Client: The target is Activator of Hsp90 ATPase homologue 1/2-like C-terminal domain-containing protein, from Actinomycetes.

Target sequence: MDNDVTRLELRREYPDPIEDVWSALTESDRTARWIGPWTGEAGVGNTIMLTMTAEEGSEPGPAVIRECDPPKRLVMDLGVTDQPAWRVELTLTERGEGTVLDFVHLLPKTDWDTSDILKGWHFYLDRLGASLVGEPVPEWDTYTPPSLEA

Starting minibinder: MYEEFERIIRELAEIFERVRERLERLKRRGLKFGELLEVMYNKFRGAYLMERLEELLARAPGNEELRRRYEEIKERYRRFAREVDEFMRSR

Folding the sequences together gives this model.
């Protein structure tokens, strides 16, 4: 009964320093470049409202900040707070002059095909990478996710 | 207990309508990842709330009115869950 969550795990390596990657993950004018702006008061326990503006017609959605340890770790719960969490965990580690991002999405155990969730997160993490180096971000209609094993 | 039962019934009804609207938008214009996440999140929320209703009903054995209302929302939940599952598999 204890292991009734599904973990979706993704990893990226960025050539950028950890502080730059952290700023891109946490500052609203930076998140606007790859996933969308957010409003609200930053801080553990607070709720922010993120609008995924790469998607036409998006409405703001709540995220509750559970952990924030700059520049290394951010944990957020998506949605309301009194149920098994839909949780996103981001961990940054320095590697040479660059940064490794470990991204984990925790959701309740399910028999759903999660491939669309994985494609969506791969898409946004590649948009993050492009935004860090000032290149055009990927567009959904032509995006092919990287192989998880490659 | 009765007040929590009513609150859960209302939240379930709101979930069913919100998700139906999101599914219709997703079918018309293709992938919107944020809306997909919302649809999937609310399916899990619905399942959790159905379990909460079952717990409350178990604490009131013999209450035919609560059982009737539970059976009504359960049928709506079954249709809701089936619709989400069919959408998720059809993509």
């Amino acid at each position: 009964m204890d292991n009734d969550v599904t973990r979706l795990e993704l990893r990226r390596e960025y050539p950028d320093p950890i502080e730059d990657v952290w700023s891109a993950l946490t500052e609203s004018d930076r998140t606007a470049r790859w996933i969308g702006p957010w409003t609200g008061e930053a801080g553990v326990g607070n709720t922010i409202m993120l609008t995924m503006t790469a998607e036409e017609g998006s409405e703001p959605g709540p995220a509750v900040i559970r952990e924030c340890d700059p520049p290394k770790r951010l944990v957020m719960d998506l949605g309301v707070t009194d149920q098994p969490a839909w949780r996103v965990e981001l961990t940054l580690t320095e590697r040479g002059e660059g940064t490794v991002l470990d991204f984990v999405h925790l959701l309740p155990k399910t028999d759903w095909d999660t491939s669309d969730i994985l494609k969506g997160w791969h898409f946004y993490l590649d948009r993050l990478g492009a935004s860090l180096v000032g290149e055009p971000v990927p567009e959904w209609d032509t995006y092919t996710p990287p192989s998880l094993e490659a | 207990m009765y007040e929590e039962f009513e609150r859960i019934i209302r939240e379930l009804a709101e979930i069913f309508e919100r998700v139906r609207e999101r599914l219709e938008r997703l079918k018309r214009r293709g992938l919107k990842f944020g809306e997909l996440l919302e649809v999937m999140y609310n399916k899990f929320r619905g399942a959790y709330l159905m379990e909460r209703l079952e717990e409350l009903l178990a604490r009131a054995p013999g209450n035919e009115e609560l059982r009737r209302r539970y059976e009504e929302i359960k049928e709506r939940y079954r249709r809701f869950a089936r619709e989400v599952d069919e959408f998720m598999r059809s993509r």

Consultant: Every structure and every effect on binding discussed here is a computational prediction, with nothing measured.

Client: What does R89K do in the binder's third helix?

Consultant: Predicted affinity stays about the same. Arginine and lysine both only graze the target's Asp111, and the swap preserves the positive charge. Elsewhere, binder Tyr41 loses a hydrogen bond to target Gln83 at no evident cost. The starting sequence remains the working design.

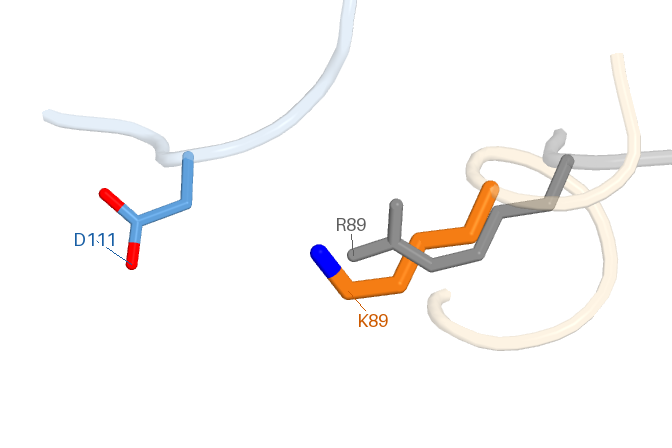
R89K is shown beside target Asp111, with the old side chain in gray, the new one in orange and the target in blue. Here and below, any dashes link polar atoms that lie close in one sampled model; a bond that most other predictions lack is treated as absent in the text.

Client: What about F44K, in the second helix?

Consultant: Predicted binding is weaker, so Phe44 stays. Its ring rests against the target's Trp86, Pro108 and Trp112. Lysine keeps Trp86 but trades the other two for Gln83 and Pro84, hydrogen bonding to the Pro84 backbone. Binder Leu36 and Tyr41 also lose contacts. A flexible, charged side chain is probably a poor substitute for a ring on this nonpolar patch.

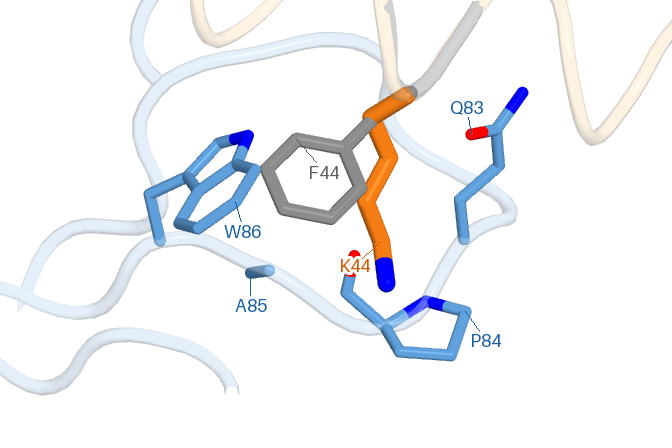
F44K is shown near target Gln83, Pro84 and Trp86, with the old binder overlaid on the new pose.

Client: And L56I, further along that helix?

Consultant: There is no appreciable change in predicted binding, and Leu56 is retained. Neither isomer makes a lasting contact with the target. Binder Leu37 slips from target Trp86, and binder Tyr41 loses its hydrogen bond to target Gln83, without shifting the outcome.

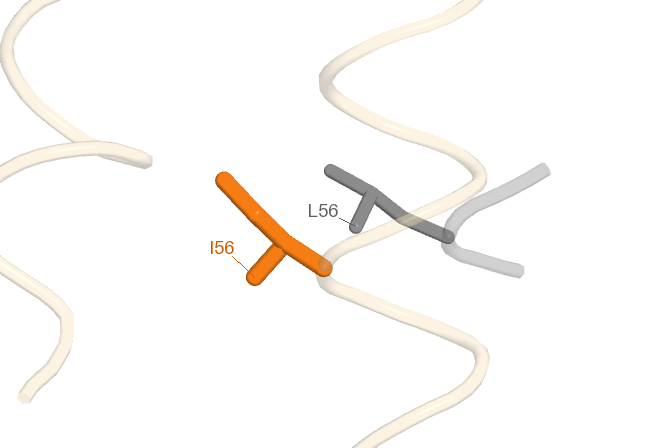
L56I is shown with no target residue close enough to draw.

Client: How does G34V fare, near the start of the second helix?

Consultant: It brings a large predicted gain. Glycine offers only a backbone hydrogen bond to target Glu55. Valine keeps that bond and lays its side chain against target Met52 and Glu55, plausibly filling space that glycine leaves empty. Binder Leu37 also reaches target Ile117, while binder Tyr41 shifts from target Val80 and Gln83 to Gly79 and Pro84. G34V enters the working design.

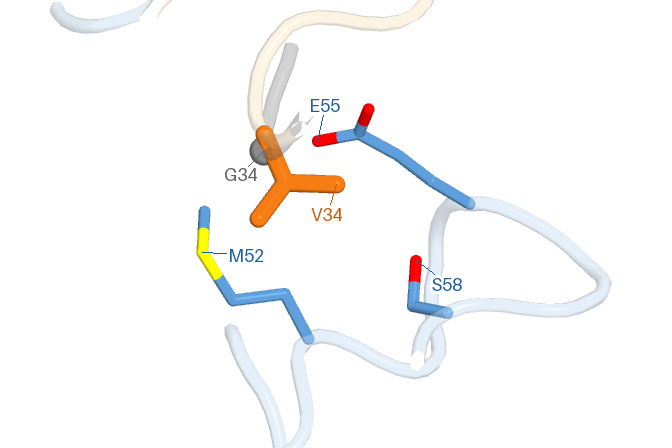
G34V is shown with target Met52, Glu55 and Ser58.

Client: What happens with L26S, in the first helix?

Consultant: Predicted affinity increases, and the working design becomes L26S/G34V. Neither leucine nor serine has a steady hold on the target. Elsewhere, binder Phe33 gains contact with target Trp140, but other interactions disappear, including the salt bridge from binder Arg22 to target Glu59. The effect may be indirect, and the contacts do not clearly explain it.

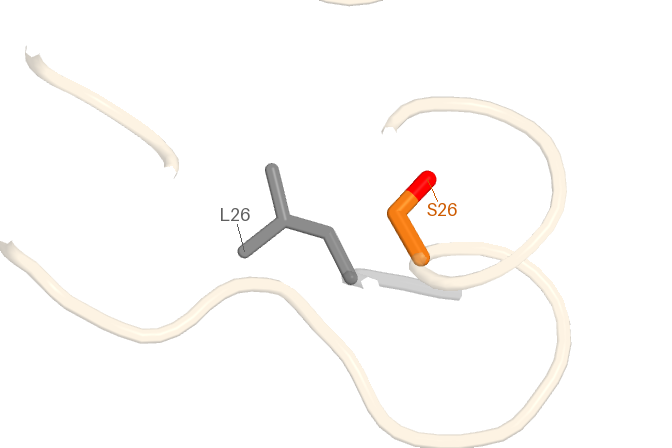
L26S is shown without target residues, as none lies nearby.

Client: What does K32R do, in the loop before the second helix?

Consultant: Predicted binding is essentially unchanged. Lysine leans on target Glu55, whereas arginine hydrogen bonds to the backbone of target Glu56. The salt bridge between binder Arg22 and target Glu59 also returns, yet these polar interactions bring no net benefit. Lys32 stays.

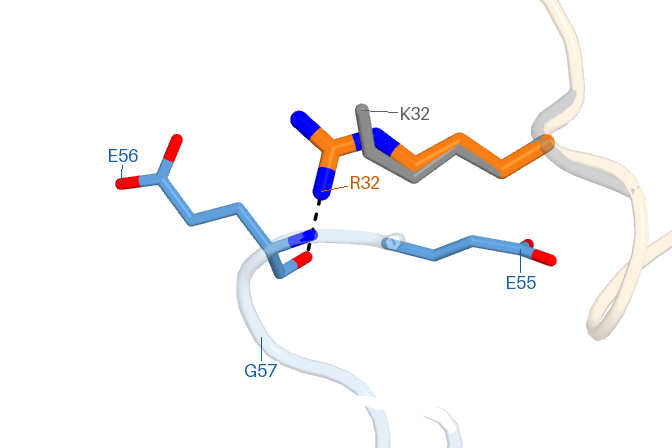
K32R is shown alongside target Glu55, Glu56 and Gly57.

Client: How about Y48F, in the second helix?

Consultant: Predicted affinity holds level. Both rings sit against target Gln83, which suggests that the tyrosine hydroxyl contributes little here. The working design keeps Tyr48.

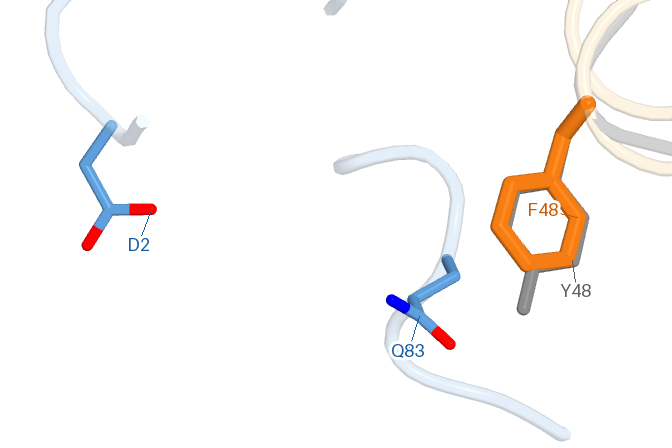
Y48F is shown with target Asp2 and Gln83.

Client: And Y41S, in the same helix?

Consultant: That variant suffers a large predicted loss and is set aside. Tyrosine lies against target Pro84 and Trp86, while the small, polar serine retains only Trp86. Binder Phe33, Leu37 and Phe44 lose their contacts with target Trp140, Ile117 and Pro84, respectively, and new contacts elsewhere do not compensate. The ring probably both covers the target surface and helps seat its neighbours.

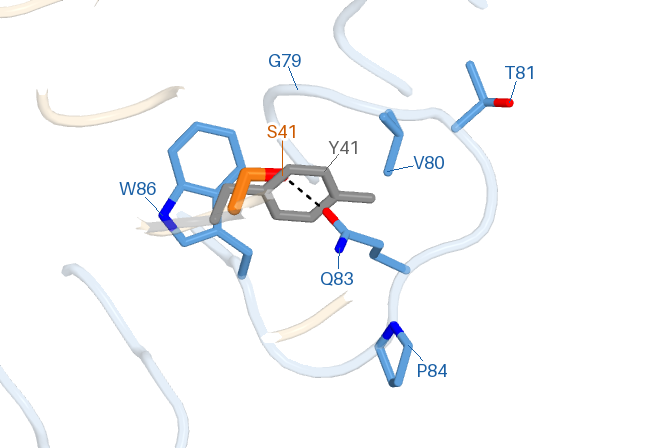
Y41S is shown among target Gly79, Val80, Gln83, Pro84 and Trp86.

Client: What comes of E65R, in the third helix?

Consultant: It gives neither a predicted gain nor a loss. The charge reverses, but neither side chain engages the target consistently, which likely explains the indifference. Glu65 remains.

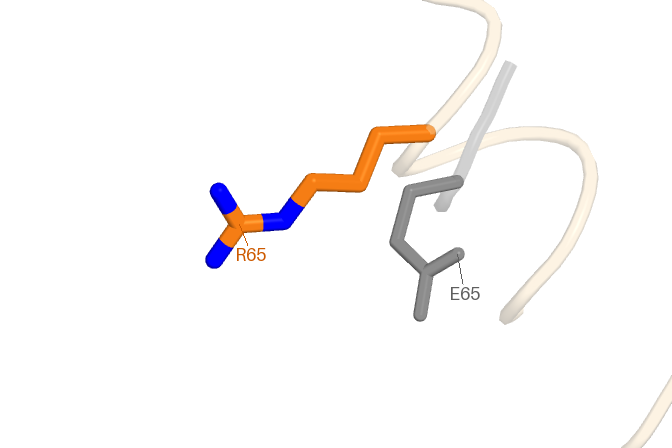
E65R is shown with no target residue in drawing range.

Client: What about Y41L?

Consultant: Predicted binding is much weaker, so Tyr41 stays. Like serine, leucine touches target Trp86 but misses Pro84. Binder Leu37 and Phe44 again lose contacts, and binder Arg45 gives up a hydrogen bond to target Thr81. A new salt bridge from binder Arg89 to target Asp111 does not rescue the variant. Together, the two replacements suggest that this site needs the reach and flat face of a ring, beyond simple hydrophobicity.

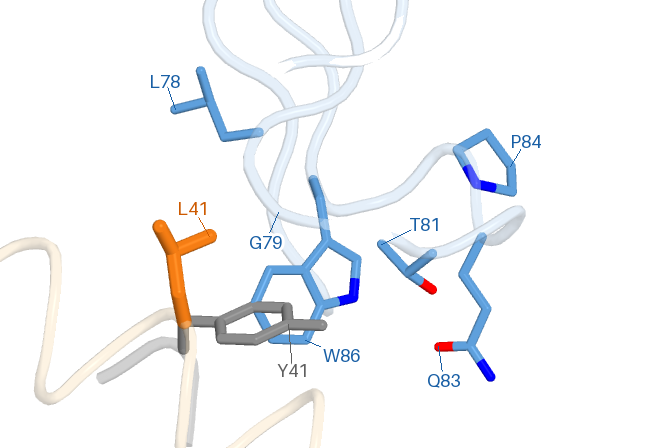
Y41L is shown near target Gly79, Thr81, Gln83, Pro84 and Trp86.

Client: How does K43F turn out, also in the second helix?

Consultant: Predicted binding is stronger, and K43F joins the working design. Both side chains lie against target Trp112. Binder Arg89 now contacts that tryptophan too and forms a salt bridge with target Asp111, while binder Phe44 loses target Thr110. The benefit could come from adding a ring or from removing the lysine, and this variant alone cannot separate the two.

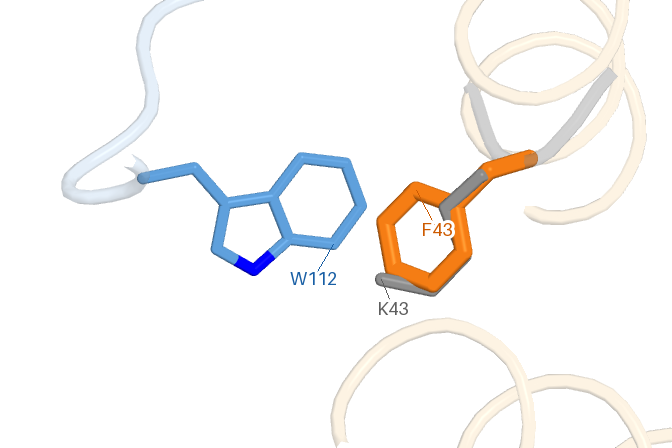
K43F is shown next to target Trp112.

Client: What does F44I do next door?

Consultant: Predicted affinity decreases sharply, and the change is dropped. In the working design, Phe44 spans target Pro84, Trp86 and Pro108, but isoleucine reaches only the latter two. Binder Tyr41 also leaves Pro84 for target Val80 and Gln83, and binder Leu37 loses target Ile117. A shorter, branched side chain apparently cannot cover the patch as a ring does, even though it is nonpolar.

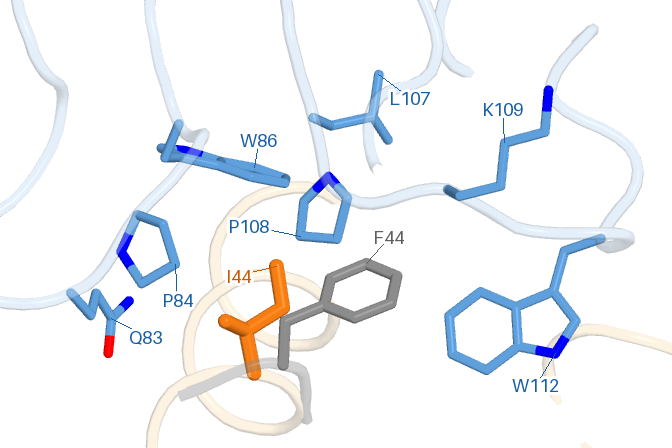
F44I is shown among target Pro84, Trp86, Leu107, Pro108 and Trp112.

Client: And F43G?

Consultant: Predicted binding is about as strong as before, so Phe43 stays. Glycine gives up the contact with target Trp112, while binder Phe44 regains target Thr110. Since the ring can go at so little cost, the predicted gain from K43F may owe more to removing lysine than to aromatic packing.

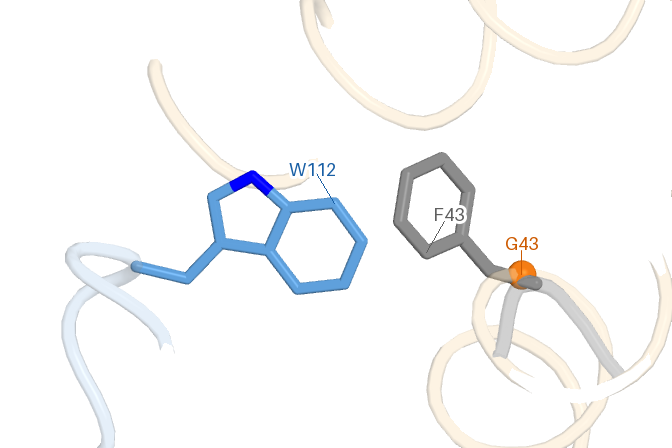
F43G is shown beside target Trp112.

Client: What happens with F33E, at the start of the second helix?

Consultant: The predicted loss is large, and Phe33 is kept. Its ring nestles among target Met52, Glu55, Ile117, Gly120, Trp121, Tyr124 and Trp140, and its backbone hydrogen bonds to Glu55. Of these, glutamate keeps only Gly120 and Trp140, and it presses its negative charge close to target Asp116. Binder Tyr41 and Phe44 also lose target Pro84. Poor filling of a largely nonpolar pocket and charge repulsion probably both contribute.

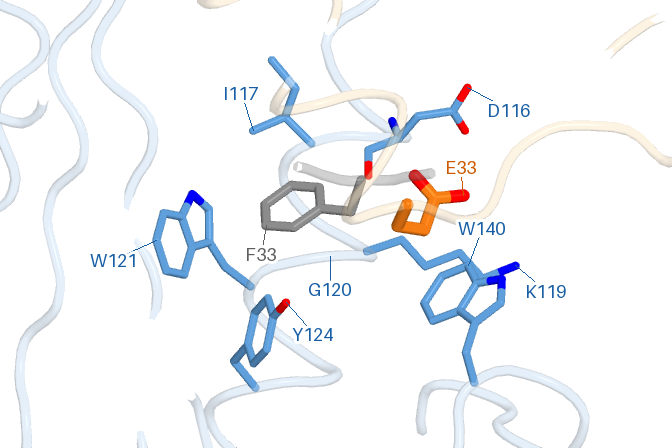
F33E is shown with target Asp116, Ile117, Gly120, Trp121, Tyr124 and Trp140.

Client: How about R91K, at the binder's C-terminus?

Consultant: Predicted affinity hardly moves. Lysine preserves the salt bridge to target Asp116, though it lacks arginine's additional packing against that residue. Either positive side chain seems to serve, and the working design retains Arg91.

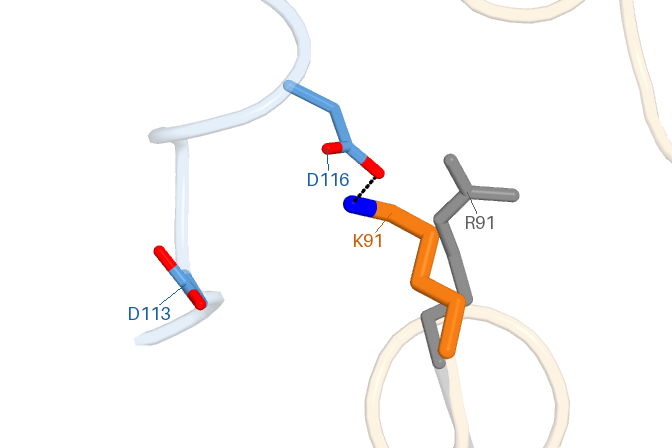
R91K is shown near target Asp113 and Asp116.

Client: What does F44G do, back in the second helix?

Consultant: Predicted binding is far weaker, and the working design keeps Phe44. With no side chain, glycine gives up the ring's contacts with target Pro84, Trp86 and Pro108 and only brushes target Gln83. Binder Leu37 also loses target Trp121, binder Tyr41 loses target Pro84, and binder Arg45 no longer hydrogen bonds to the backbone of target Gln83. Lysine, isoleucine and glycine all fall short here, which suggests that the broad ring both covers this patch and steadies the contacts around it.

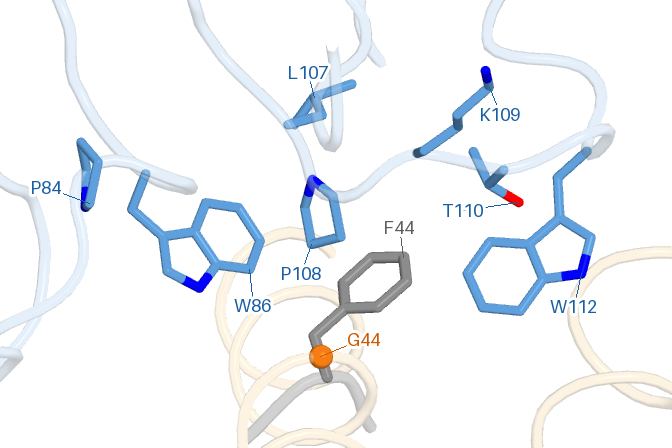
F44G is shown among target Pro84, Trp86, Leu107, Pro108 and Trp112.

Client: Which design comes out best overall?

Consultant: It is L26S/G34V/K43F, with much stronger predicted binding than the start and a confidently modelled interface.

Its sequence is: MYEEFERIIRELAEIFERVRERLERSKRRGLKFVELLEVMYNFFRGAYLMERLEELLARAPGNEELRRRYEEIKERYRRFAREVDEFMRSR

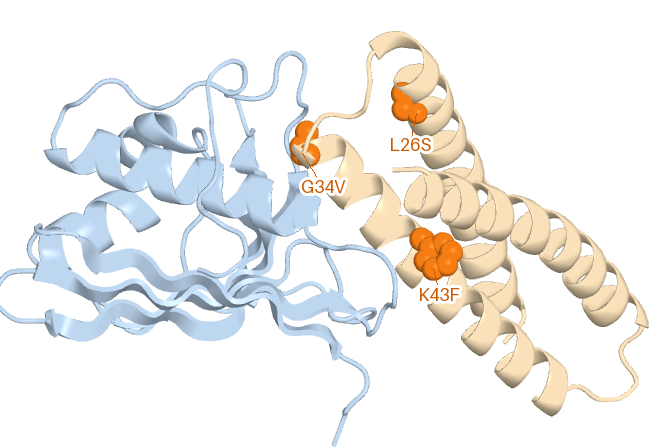
The whole final complex is shown with the target in pale blue, the binder in pale orange and the side chains changed by L26S/G34V/K43F as orange spheres.

Client: So what does this target want from a binder?

Consultant: The predictions favor a nonpolar face on the binder's second helix, anchored by three aromatic residues. Phe33 fills the pocket around target Ile117, Trp121 and Tyr124, while binder Tyr41 and Phe44 cover target Pro84 and Trp86. At binder position 34, a compact nonpolar valine against target Met52 is strongly preferred to glycine. Binder Leu37 and Met40 complete this face, though no variant tests them.

The predictions also favor serine over leucine at binder position 26, for unclear reasons, and phenylalanine over lysine at 43, where glycine does about as well as the ring. Binder positions 32, 89 and 91 accept either lysine or arginine, and 48 accepts tyrosine or phenylalanine.

For predicted affinity, the changes to avoid are a negative charge at binder position 33, close to target Asp116, and the loss of the ring at binder position 41 or 44, where even the hydrophobic replacements tried fall far short.